# Fitting a minibinder to a bacterial AsnC-type protein

An exposed strand edge offers backbone hydrogen bonds to a partner, but the side chains around it must be accommodated too. On this target, a bacterial HTH asnC-type domain-containing protein, such an edge lies beside a helix that mixes leucines with charged residues. A binder has to cover the nonpolar surface while leaving the charges paired or solvated.

Target sequence: MDTVDRKIIEILAEDARRSLTDIGAAVELSPSAVNERIRRLVANGVIRNFTLEVDHRALGLDVLAFVWVGLAPDADEAAFRAFMADHPAVAECHHVTGAWSYCVKVRMPSLGDLEPFLAELKRRRFLARSETVIALSTVRESLATTAPRA

Starting binder, 91 residues: GEEILHYEKEGDVTVLAVAKREDGKDIFEAFLKKGNKKKGEMYVSSDLNNYIRIVVDAEDDDDPIFRKAFRRFLKEADKPFKKLLEKLRKR

Computed backbone of the complex, before any changes:
């Protein structure tokens, strides 16, 4: 991956709807050359997905919470990872260092939706202990981060 | 003054939610206890000081009394929490 590819990714990370013409002007390539580079970046898995950011309040998802999970000693960790990967409320799930096993980011309509989520983790024998903290606001969220370029 | 919004005690499980006014501030407090252990705590002040913590151990969900109380605690906390969010979003 070269400097031009990195610049293309940087532009798309800021606004994925930027035209091939505009990107081409920024990197001094034709629109068709830019398009070929983007196709290769997708084919190689460097660009994994094109998505969008939403205002979750507009979708009725007023709660953003972080669930710290202490996995039970005999838990089926592969099943836990699959459960988290497929659960519609789970925005992120990370295996972490420190005192906890996983940090799980969830989005839900209300605080009341936390109970059935936690109950399901316990019912499946995943949970030795959990602690939930609630986000009050978000200062910066999930943007594609490109490496600093001095 | 203090106003009890909800009080429920069954066995060793307690839910309490109160609204009060202290030092010129409107305060919402709630807690969920099982025995001597605090499983849920919420404090929200009109000056936006807050504390919200939920702790669930494996054995808590085997107790239907606890699960009912946990749902009630979260129900009482939801509106004050959403009001806190709205105030934090306004500048």

All structures and binding outcomes described here were computed, not measured.

At the start, the binder's fifth strand paired with the target's strand from Ala128 to Thr132. Its first helix lay near target Lys122, and its second ran from target Glu115 past Leu111 to Leu136. Each trial altered the best design so far, called the incumbent, and was compared with it.

## 1. L74Y

With L74Y swapped in, the design ended up a weaker predicted binder. Leu74, in the binder's second helix, had rested against target Leu111, Gly112 and Glu115. The variant could not be placed reliably, so its contacts are unknown, but a rigid aromatic ring may be too large this close to the target helix. The starting design remained the incumbent.

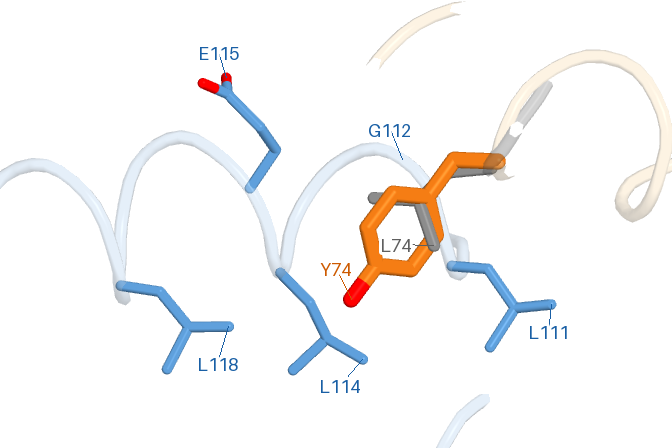
L74Y is shown with the old side chain in gray, the new one in orange, and target residues including Leu111, Gly112 and Glu115 in blue. Each close-up shows one of several predicted models, with close polar atoms joined by dashes; only those that persist from model to model count as bonds in the text.

## 2. N50A and A69M

When N50A and A69M were introduced, predicted binding improved. On the binder's fifth strand, Asn50 had only grazed target Leu136, whereas Ala50 settled against it, and binder Ile52 gained contact with target Ile134. In the second helix, position 69 had no lasting target contact before or after, Leu85 shifted from target Leu136 to target Asp62, and Asp78 lost contact with target Ser110.

A methyl group plausibly suits a leucine neighbour better than a polar amide does, though neither change was tested alone. Both were carried forward.

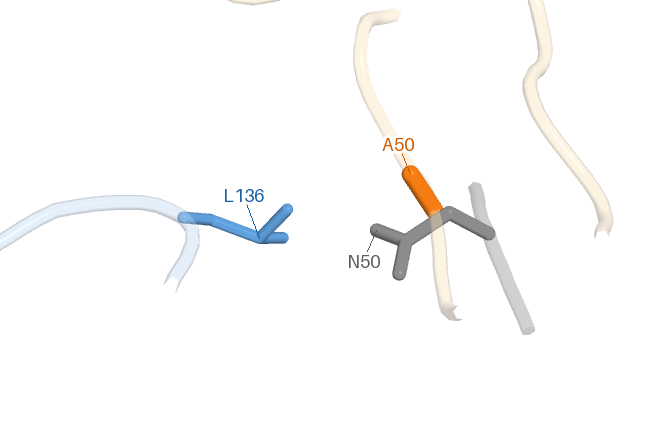
N50A is shown beside target Leu136.

## 3. A50L and L88F

Set against the incumbent, the variant with A50L and L88F was predicted to bind far more weakly. Binder Ala50 and Leu88 had both touched target Leu136, from the strand and second helix respectively. Enlarging both may have crowded that spot, although no trustworthy model of the complex emerged to confirm this. The pair was dropped.

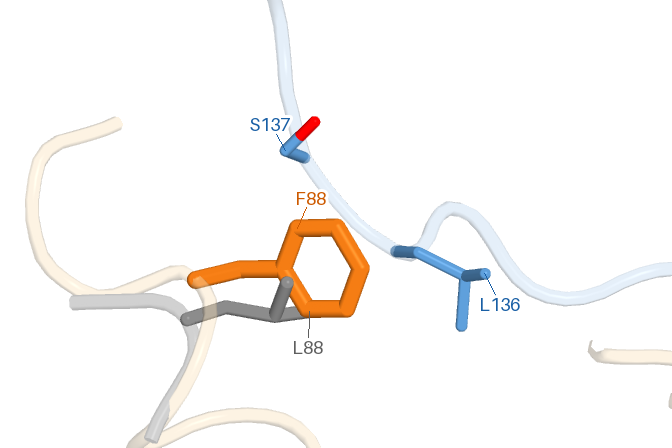
L88F is shown with target Leu136 and Ser137.

## 4. D78N

D78N kept the modelled affinity about the same. In the binder's second helix, Asp78 formed a hydrogen bond to the backbone of target Leu111, and Asn78 preserved it. The two side chains are similar in size and each offers an acceptor oxygen, which suggests that the charge was dispensable. The incumbent kept Asp78.

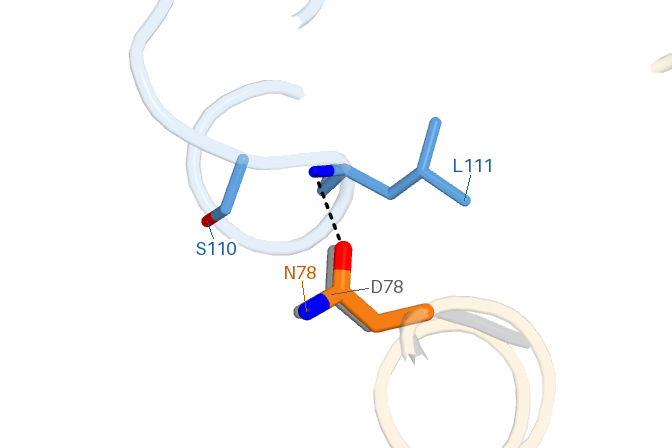
D78N is shown with target Ser110 and Leu111.

## 5. A58S

Applied to the incumbent, A58S was neutral for predicted binding. Ala58, in the binder's first helix, lay against target Ala128 and shared a backbone hydrogen bond with it. Serine did the same, as might be expected when the bond uses only main-chain atoms. The change was not kept.

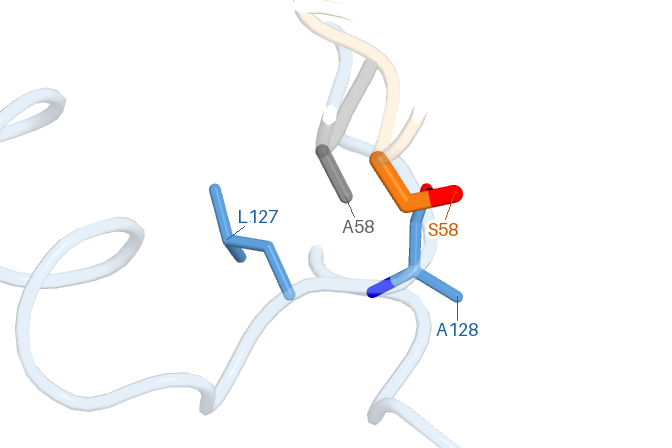
A58S is shown with target Leu127 and Ala128.

## 6. V56E and D78Y

Predicted affinity with V56E and D78Y was severely compromised. On the binder's strand, Glu56 kept valine's backbone pairing with target Ser130 but lost another hydrogen bond to it, while reaching target Leu118 and forming a salt bridge with Lys122. Binder Tyr78 touched target Leu111 without the backbone hydrogen bond that aspartate had made, and binder Phe81 lost target Leu111 and Ile134.

The new salt bridge apparently could not repay the lost hydrogen bonds and nonpolar contacts. Either change could have been responsible, and both were discarded.

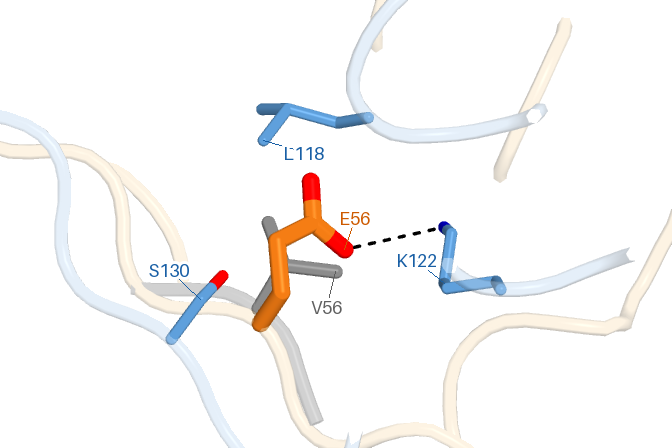
V56E is shown with target Leu118, Lys122 and Ser130.

## 7. P80R

Swapping in P80R produced a stronger predicted binder. Neither residue at this second-helix position held a steady contact with the target, so direct interactions do not explain the gain. Nearby, binder Asp78 replaced Lys82 against target Ser110, while binder Arg67 lost a salt bridge to target Glu115.

Proline lacks the backbone NH used in helical hydrogen bonds, so removing it may have steadied the helix. This variant became the incumbent.

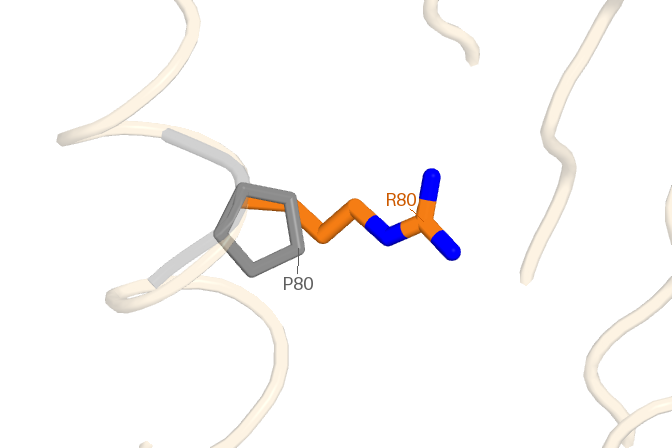
P80R is shown with no target residue close enough to draw.

## 8. L88I

When L88I was introduced, computed binding was essentially unchanged. Binder Leu88 made only marginal contact with target Leu136 in this incumbent, as did its isomer isoleucine. Moving the branch point probably mattered little at so loose a contact. Leu88 stayed.

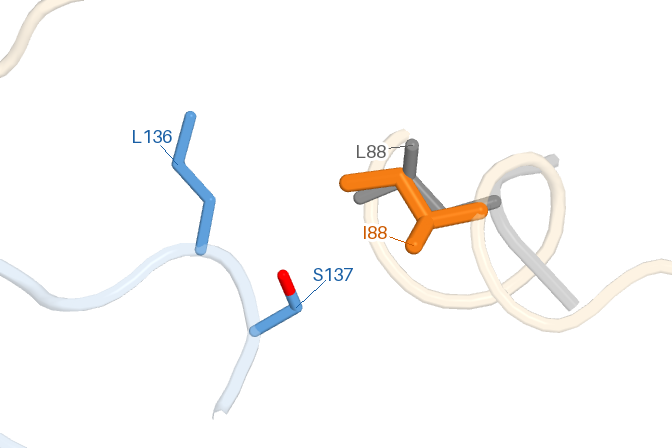
L88I is shown with target Leu136 and Ser137.

## 9. D61L

Compared with the incumbent, the D61L variant was predicted to bind more tightly. Asp61, in the binder's first helix, had touched target Lys122 without forming a salt bridge. Leu61 kept that contact and also reached target Leu118. Binder Arg67 regained its salt bridge to target Glu115, although binder Arg53 fitted less closely against target Glu131.

Lysine has a long hydrocarbon stem, which together with a neighbouring leucine likely made a good seat for a nonpolar side chain. D61L was carried forward.

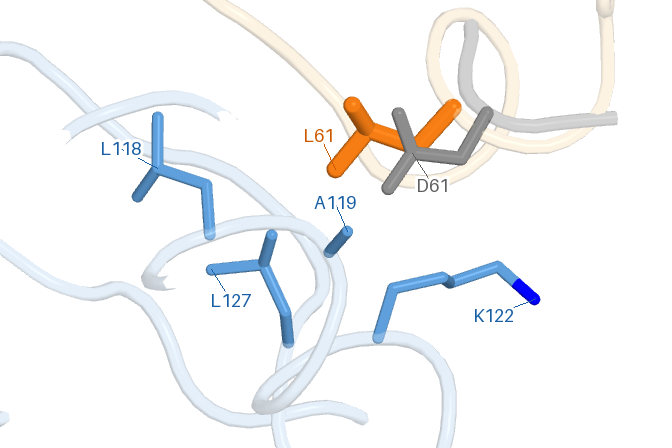
D61L is shown with target Leu118, Ala119, Lys122 and Leu127.

## 10. A58S and D78N

Together, A58S and D78N left predicted affinity about where it was. Binder Ser58 now added hydrogen bonds to target Lys122 and the Leu127 backbone, and binder Asn78 retained aspartate's contacts. Binder Lys82, however, lost its hold on target Asp62 and Pro109. Gains and losses may have cancelled, and exposed hydrogen bonds often add little because they replace bonds to water. Neither change was kept.

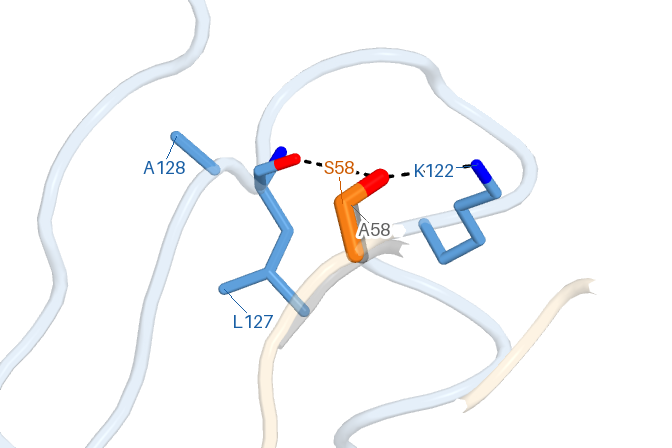
A58S is shown with target Lys122, Leu127 and Ala128.

## 11. R67K

Applied to the incumbent, R67K made little difference to modelled binding. Arg67, in the binder's second helix, had formed a salt bridge with target Glu115, which the shorter lysine scarcely reached. Binder Arg71 also paired with that glutamate, perhaps making a second bridge redundant. Arg67 remained.

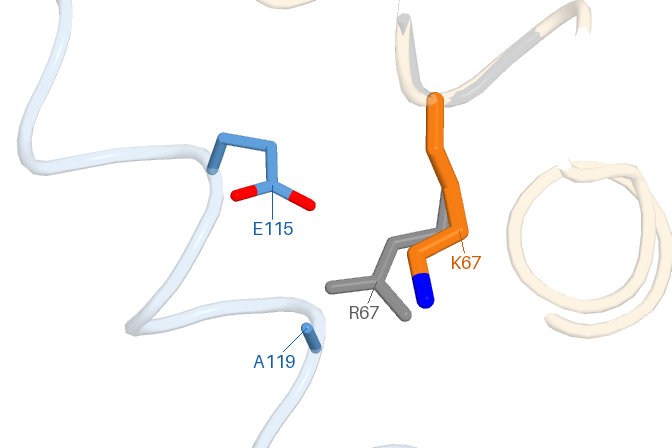
R67K is shown with target Glu115 and Ala119.

## 12. A58R

Expected affinity with A58R was essentially unaltered. Binder Arg58 preserved alanine's contacts with target Lys122 and Ala128, including the backbone hydrogen bond. It added a salt bridge to target Asp74 but also approached target Arg125, so repulsion may have offset attraction. The incumbent kept Ala58.

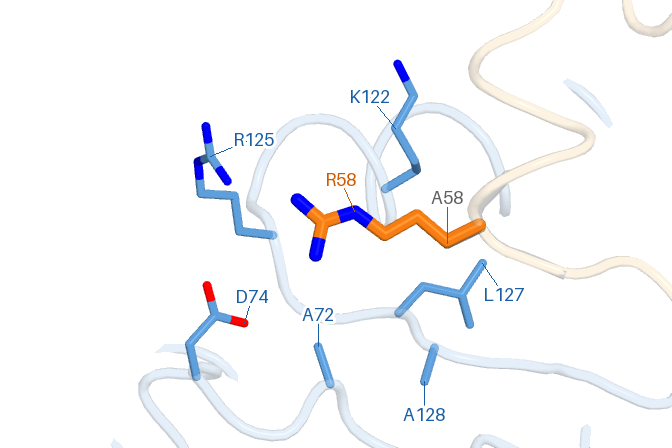
A58R is shown with target residues including Asp74, Lys122, Arg125 and Ala128.

## 13. F70Y and L85Y

With F70Y and L85Y swapped into the second helix, the design ended up a weaker predicted binder. Binder Phe70 had contacted target Glu115 and Leu118, but Tyr70 kept only Glu115. Binder Tyr85 traded leucine's contact with target Asp62 for a hydrogen bond to the target's Ala135 backbone. Binder Phe81 lost target Val63, and binder Lys82 lost target Asp62 and Pro109.

The larger, more polar side chains may have unsettled the helix's fit, though their effects cannot be separated. Both were dropped.

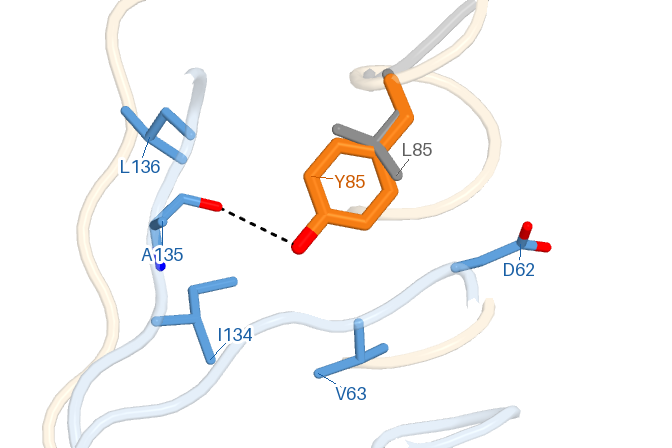
L85Y is shown with target Asp62, Val63, Ile134, Ala135 and Leu136.

## 14. L74E and A77L

When L74E and A77L were introduced, predicted binding weakened. In the binder's second helix, Leu77 made fuller contact with target Leu111 than alanine had. Binder Glu74 kept leucine's neighbours and added a hydrogen bond to the backbone of target Glu115, while binder Lys82 lost its bond to target Pro109.

Partly burying a carboxylate beside another glutamate could have cost more than the new contacts returned, but the bulkier Leu77 may also have contributed. The pair was set aside.

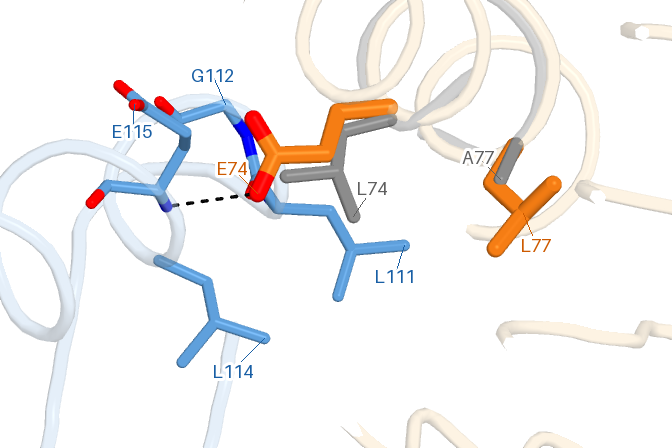
L74E and A77L are shown with target Leu111, Gly112, Leu114 and Glu115.

## 15. V55K

The V55K variant and the incumbent were predicted to bind about equally. On the binder's strand, valine and lysine both lay against target Glu131. No salt bridge formed with Lys55, a reminder that neighbouring opposite charges need not pair. Val55 was retained.

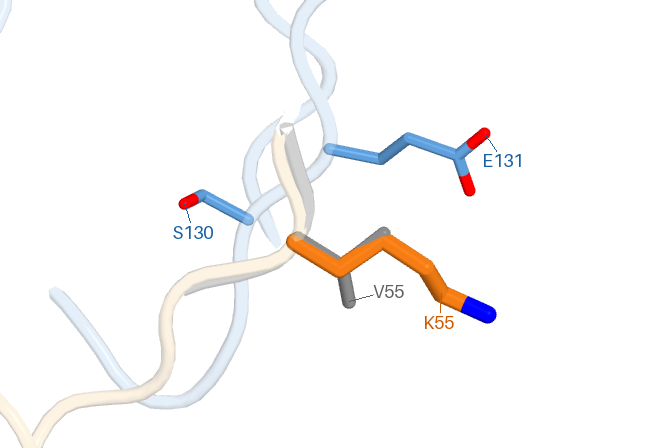
V55K is shown with target Ser130 and Glu131.

## What this target wants from a binder

The best design overall carried N50A, D61L, A69M and P80R. It was predicted to bind far better than the start, with a confidently modelled interface.

Final sequence: GEEILHYEKEGDVTVLAVAKREDGKDIFEAFLKKGNKKKGEMYVSSDLNAYIRIVVDAEDLDDPIFRKMFRRFLKEADKRFKKLLEKLRKR

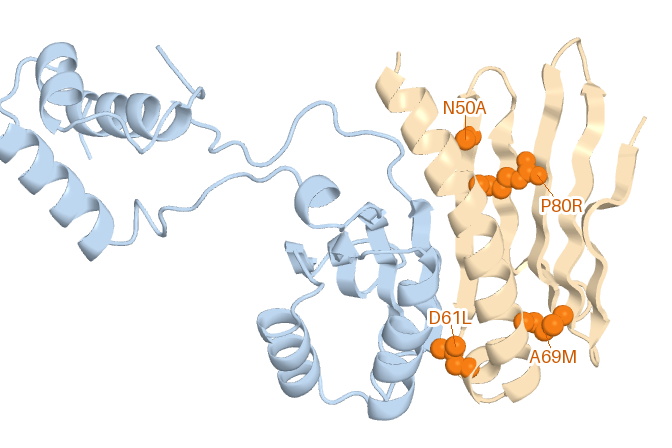
The final complex is shown with the target in pale blue, the binder in pale orange, and side chains that differ from the start as orange spheres.

The predictions favor a binder whose backbone at positions 54, 56 and 58 pairs with target Thr132, Ser130 and Ala128. The side chains tried at binder positions 55 and 58 made little difference. Around this pairing, the favored design covers the target with nonpolar groups: Ala50 on target Leu136, Ile52 on target Ile134, Leu61 and Phe70 on target Leu118, and Leu74 and Phe81 on target Leu111.

Its polar contacts include a small hydrogen-bond acceptor, Asp or Asn, at binder position 78, and salt bridges from binder Arg53, Asp62 and Arg71 to target Glu131, Lys122 and Glu115, respectively. Additional polar contacts brought no reliable gain.

In the binder, the predictions favor avoiding proline at 80, aspartate at 61 and tyrosine at 74. On the less certain evidence of paired changes, they also argue against enlarging both 50 and 88, combining Glu56 with Tyr78, placing tyrosines at both 70 and 85, and combining Glu74 with Leu77.